Side-chain replacements in a minibinder against an aminotransferase domain

The target was an aminotransferase class I/classII large domain-containing protein from the Terrabacteria group.

Target sequence: MSNRCLPSFSERALWPVCDRATALVEKLWANAAHFRGEMQRLGFDTGRSQTPIVPVMLGEAGLAKQFGRELFEAGVFAMAIGFPTVSKGLARIRVMNTAAHSREDLERGLEAFAQVGRKLGVIV

Starting binder sequence: SNEDAELLEVYMRAAEVIDDMIMNEGLDGEYSGEIEHNEDDGTYTIRIYLNGVFVYEEIVTPQ

A model of the two together, with the target as the first chain:
Amino acid sequence: MSNRCLPSFSERALWPVCDRATALVEKLWANAAHFRGEMQRLGFDTGRSQTPIVPVMLGEAGLAKQFGRELFEAGVFAMAIGFPTVSKGLARIRVMNTAAHSREDLERGLEAFAQVGRKLGVIV
Amino acid sequence: SNEDAELLEVYMRAAEVIDDMIMNEGLDGEYSGEIEHNEDDGTYTIRIYLNGVFVYEEIVTPQ
């Protein structure tokens, strides 16, 4: 095995777009790292991840569903995942930031998470 | 641009697969992957490795 694409970047593709795809993937990881760091600073549990997807661990399926609904009402779409899709106690929000997200987009998402998190008692 | 968007879509599909394996199945280790463009039909093949050992393959048709 001589190639890797995830979670650290590695590309096996042999066509000319690889250099450009590499830059987009680097931006994707930078956005994910920034979002994850700020979420941790706010007090959220970001679980375990080896990809640009950032989990936000909430534990209870009902809480995750309500959190996702309130994020949506605040203009932020992020998928809530809970039992039976995952084991009981592992309910979470799955955040998939894109390479196209600006810093302002990320900051709007972070503020929504902070507001909902405080409202729902997930963080202080 | 269209090719960049296509490749990023395929990359994120590979990320979803790995995330599912880590979070839902609890498989421990270091994941990696590769993407191959199938020029004959415009699809992509993603291949996922756990600790360097092949574990999963999927053909992705981008939108």

All structures, and all gains, losses and unchanged outcomes described here, were computed rather than measured.

In the D20R/Y44F variant of the starting binder, which was the first template, predicted recognition of the target was poorer. Binder D20 had formed a salt bridge with target R94. The arginine made no lasting contact and the binder shifted, plausibly because like charges now faced each other. Position 44 stayed off the interface with either ring.

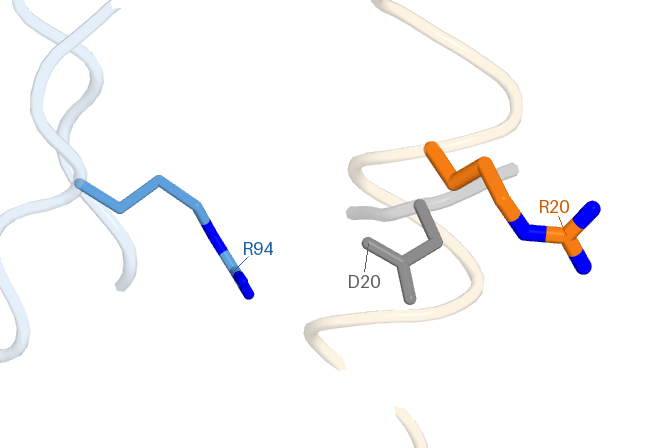
Binder D20R with target R94, the old side chain in gray, the new one in orange and the target in blue. In every panel, a dashed line is a polar contact in that particular model; the description keeps to bonds found in a majority of the models.

When edited by L8I/A15T, the binder was expected to bind less strongly. Binder I8 gained contact with target L24 and V25, while position 15 moved from target T51 to P52. The binder shifted, and its G29 and Y31 lost their backbone hydrogen bonds to target Q50. The new contacts apparently did not repay that loss.

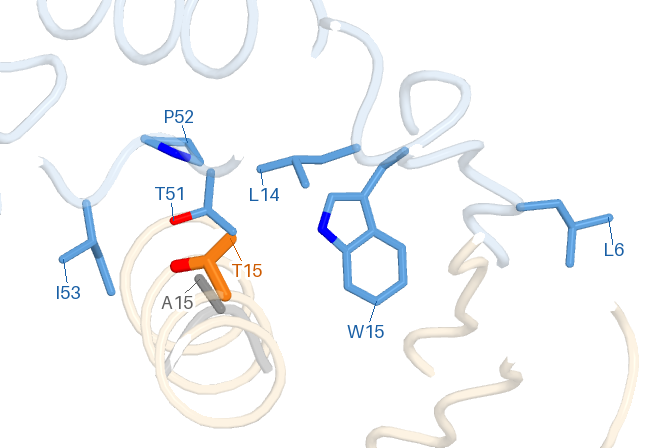
Binder A15T with target W15, T51, P52 and I53.

Within the binder, the M12F/G29H change decreased predicted affinity. Binder M12 had nestled against target L28, I53 and M96; phenylalanine traded I53 for T98. Binder H29 kept the backbone bond to target Q50, but the binder shifted and its N24 lost a hydrogen bond to target R92. A rigid ring may have fitted this hydrophobic patch less well than flexible methionine.

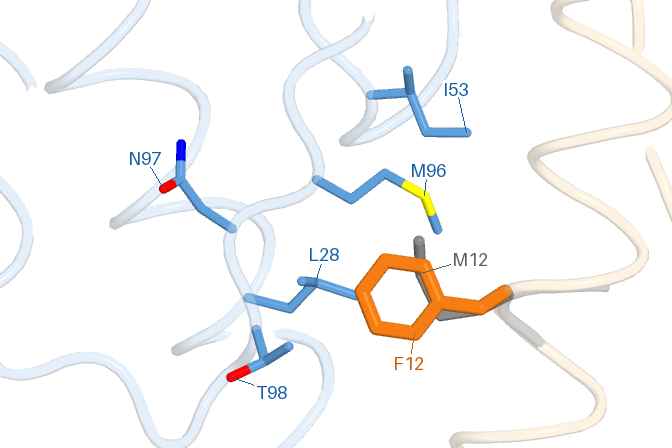
Binder M12F with target L28, I53, M96 and T98.

The next candidate, A15N/Y31W/Y44W, was modelled to bind more weakly than the template. Binder position 15 again left target T51 for P52, and both backbone bonds to target Q50 again disappeared. Binder W31 and W44 made no stable contact. Either the larger residue at 15 or the bulkier ring at 31 could have dislodged those bonds.

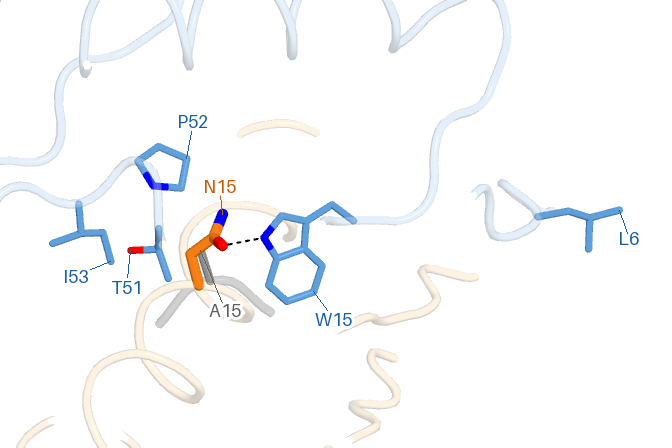
Binder A15N with target T51, P52 and I53.

In the D19L/D28E variant, predicted recognition was far poorer, and no reliable bound arrangement emerged. Binder D19 had rested against target I53 and paired with R94, whereas D28 had only grazed target R48. Leucine is similar in size to aspartate but uncharged, so the lost salt bridge was the likelier cause.

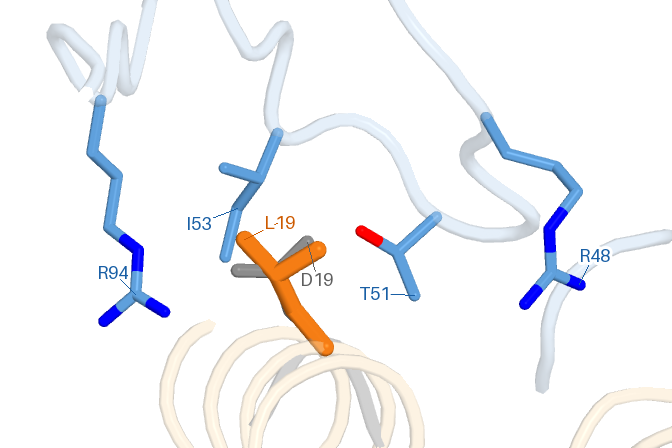
Binder D19L, laid onto the earlier design's pose, with target R48, T51, I53 and R94.

With A15H/E34D/Y44N, the binder was expected to bind less strongly. Binder H15 touched both T51 and P52 of the target, the shorter D34 lost contact with target R12, and N44 stayed clear. Binder I22 and Y31 also let go of target Q50. Once more, enlarging position 15 coincided with disruption around Q50.

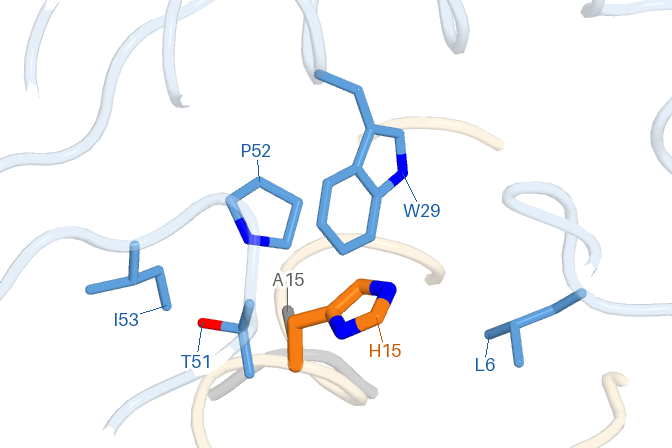
Binder A15H with target W29, T51, P52 and I53.

The M23L/E30K change increased predicted affinity, and this candidate became the template. Binder M23 had touched target R48, M57 and R92, while leucine kept only R92. Binder K30 still brushed target Q50 and now came near E11, where a positive charge might have been welcome. These sparse contacts did not clearly explain the gain.

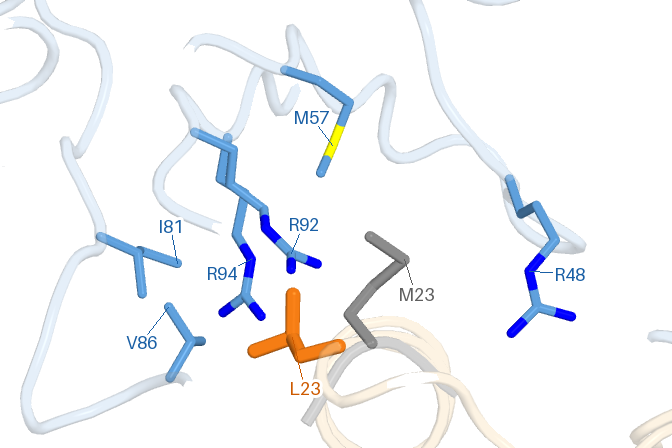
Binder M23L with target R48, M57, R92 and R94.

Candidate A14L/Y31F was modelled to bind more strongly than the template, and both replacements were carried forward. Binder position 14 exchanged contact with target F9 for a light touch on P7. Binder F31, unlike the earlier tryptophan, preserved the packing and backbone bond at target Q50, so the tyrosine hydroxyl seemed dispensable. Binder D19 gained a salt bridge with target R92, which may have contributed.

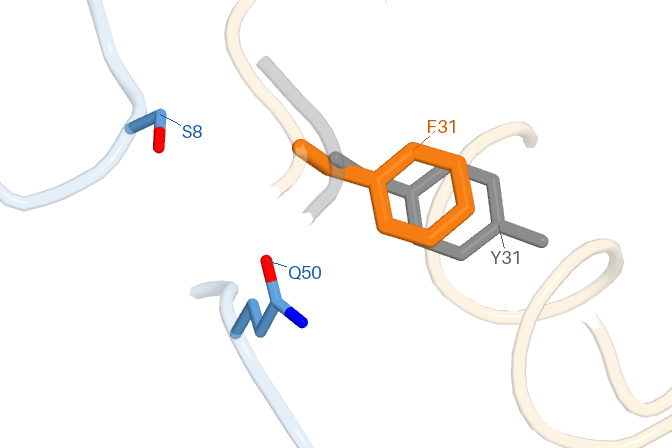
Binder Y31F with target S8 and Q50.

In the E16Y/I35L variant, predicted recognition was poorer. Binder Y16 retained target I53 and M96 and added R94, while L35 kept the backbone hydrogen bond to target C5. The contacts did not account for the decline, although removing a negative charge near R94 could have been costly.

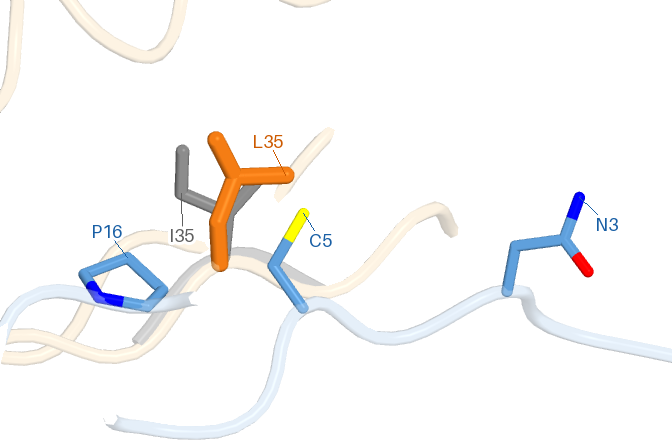
Binder I35L with target N3, C5 and P16.

When edited by L14Y/I35K/R47E, the binder was expected to bind less strongly. Binder Y14 and K35 both settled against target W15, but position 35 lost its backbone bond to target C5, and binder D4 lost contact with target R20. Position 47 remained off the interface. Isoleucine favors extended strands, so replacing it may have loosened the pairing with C5.

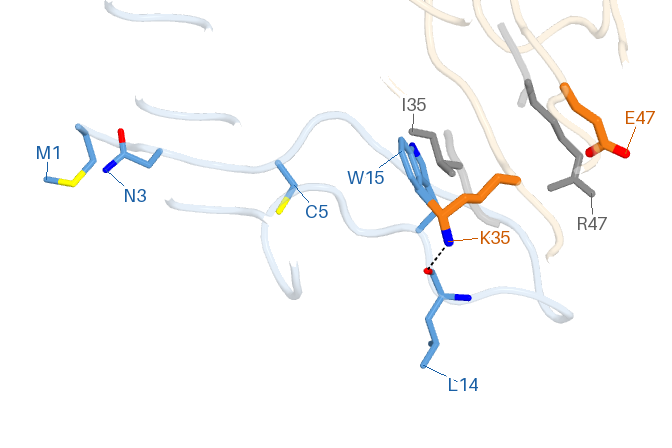
Binder I35K and R47E with target N3, C5, L14 and W15.

Within the binder, L23F/G33P/H37K sharply decreased predicted affinity. In this template, binder L23 lay against target R48, P55 and R92. Phenylalanine gave up R48 and reached G47 and M57, the binder shifted, and its I22 lost both packing and a backbone bond to R48. Binder P33 lost the glycine's faint contacts with target L6 and P7, and position 37 touched nothing before or after. An oversized ring and a proline within a strand were both plausible causes.

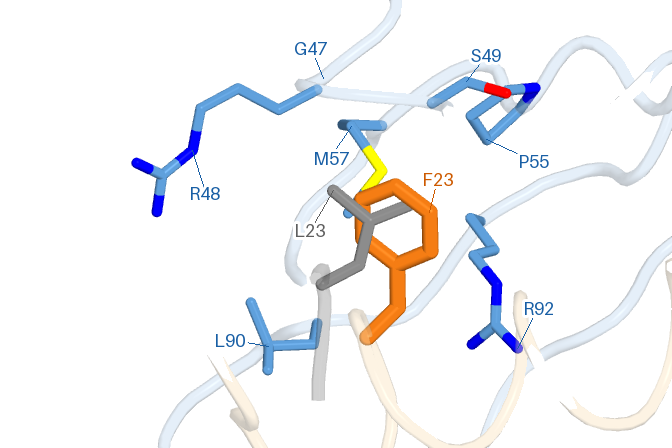
Binder L23F with target G47, R48, P55, M57 and R92.

Candidate E3D/D19Q/G33R was modelled to bind far more weakly than the template, with no dependable placement on the target. Binder E3 had paired with target R20, D19 had bridged target R92 and R94, and G33 had skimmed target L6 and P7. Glutamine can form hydrogen bonds but lacks aspartate's charge. Together with D19L, this suggested that position 19 needed its carboxylate, though neither replacement was tested alone.

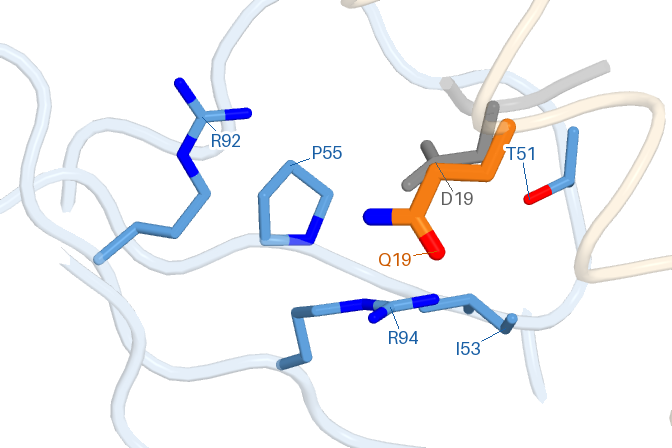
Binder D19Q with target I53, R92 and R94.

In the L7I/A15L/E16S variant, predicted recognition was far poorer. Binder I7 lost target V17 and scarcely reached A21, and S16 retained only light contact with target I53 and M96. Binder L15 traded target I53 for P52, and D19 lost its bridge to target R92. Every larger residue tried at 15 had now met P52, suggesting that alanine let the helix sit closer.

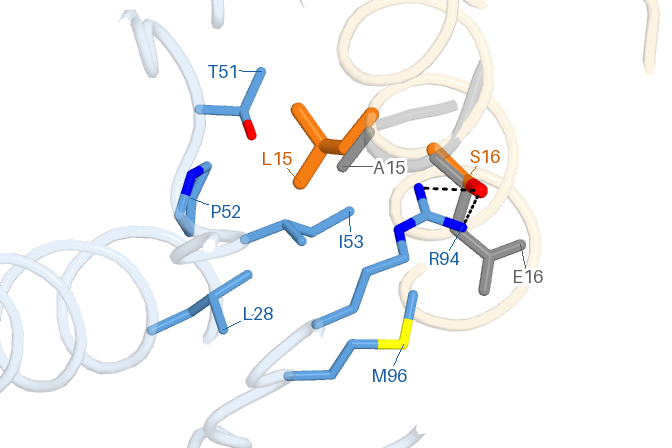
Binder A15L and E16S with target T51, P52, I53 and M96.

With D4E/L8M/D28V, the binder was expected to bind more strongly, and it became the template. Binder L8 had touched target L24, while methionine also reached V25 and L28. Binder E4 kept target L24 but left R20, and V28 gave up a salt bridge with target R48, which therefore seemed expendable. The long, unbranched methionine probably covered this hydrophobic surface better than leucine or the earlier isoleucine.

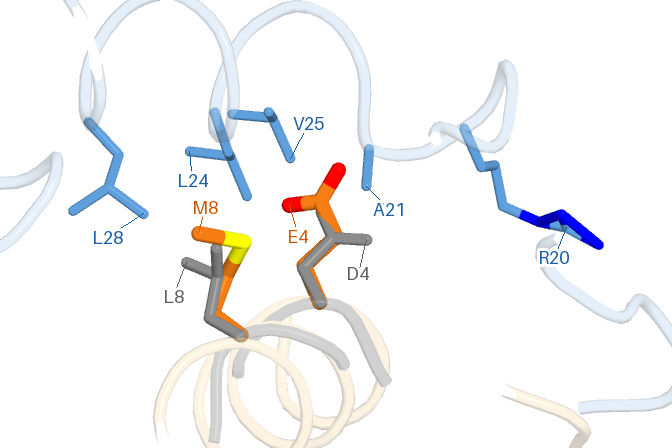
Binder D4E and L8M with target R20, L24, V25 and L28.

The E6R/L27M change left predicted affinity about the same, and the template was retained. Binder position 6 made no lasting contact with either charge, and position 27 only grazed target R48 with either side chain. Such peripheral sites presumably had little to gain or lose.

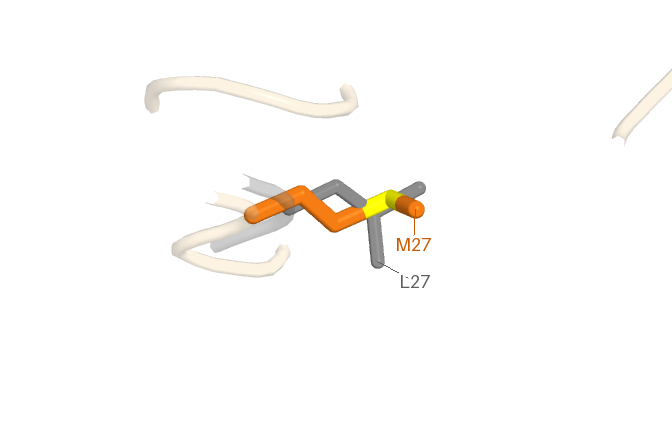
Binder L27M, with no target residue close enough to be drawn.

Candidate G33P/Y56R was modelled to bind more weakly than the template. Binder G33 had lightly touched target P7, L14, W15 and P16. Proline lost these contacts, binder M8 lost target V25, and position 56 stayed away from the target. Proline lacks a backbone NH and may have distorted the strand, while the poor arginine candidate was also compatible with a need for a small residue at 33.

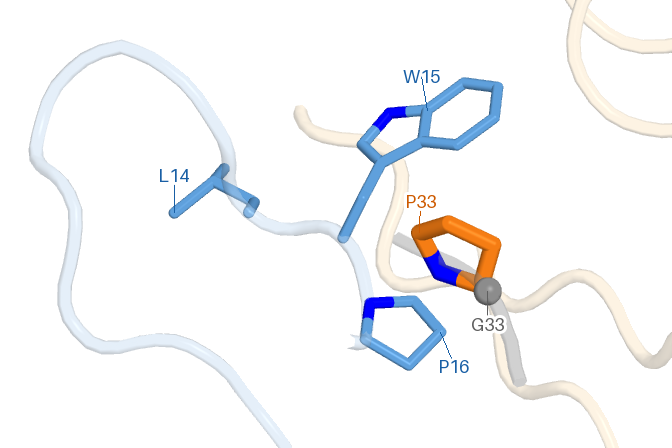
Binder G33P with target L14, W15 and P16.

The best design overall was the template carrying D4E/L8M/A14L/M23L/D28V/E30K/Y31F, which was predicted to bind far better than the starting binder.

Final binder sequence: SNEEAELMEVYMRLAEVIDDMILNEGLVGKFSGEIEHNEDDGTYTIRIYLNGVFVYEEIVTPQ

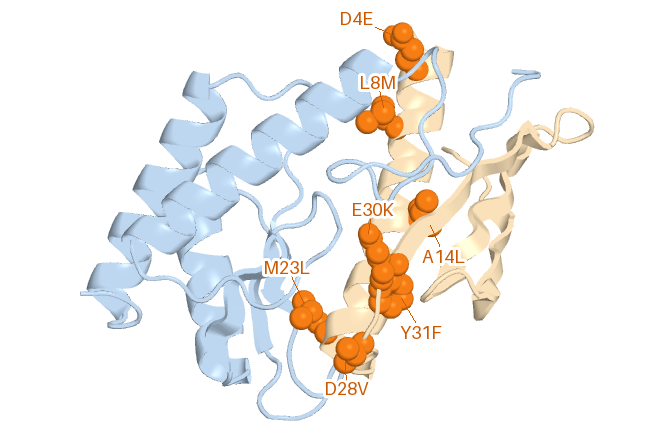
The final complex, with the target in pale blue, the binder in pale orange and side chains that differ from the start as orange spheres.

For this target, the predictions favored a helix with both a hydrophobic and an acidic stretch. Methionines at binder positions 8 and 12 covered target L24, V25, L28, I53 and M96, while binder Y11, never replaced, hydrogen-bonded to target W29. Aspartates at binder 19 and 20 paired with target R92 and R94, supported by a hydrogen bond from binder N24 to R92. Alanine suited binder position 15, against target W15, T51 and I53, with leucine at 14, glutamate at 16 and leucine at 23.

Beyond the helix, the predictions favored keeping the backbone bonds from binder G29 and F31 to target Q50 and from binder I35 to target C5. They argued against removing the negative charge at binder 19 or 20, enlarging 15, placing aromatic rings at 12 or 23, and putting proline or arginine at 33. Because every candidate combined replacements, these preferences remain inferences about individual positions.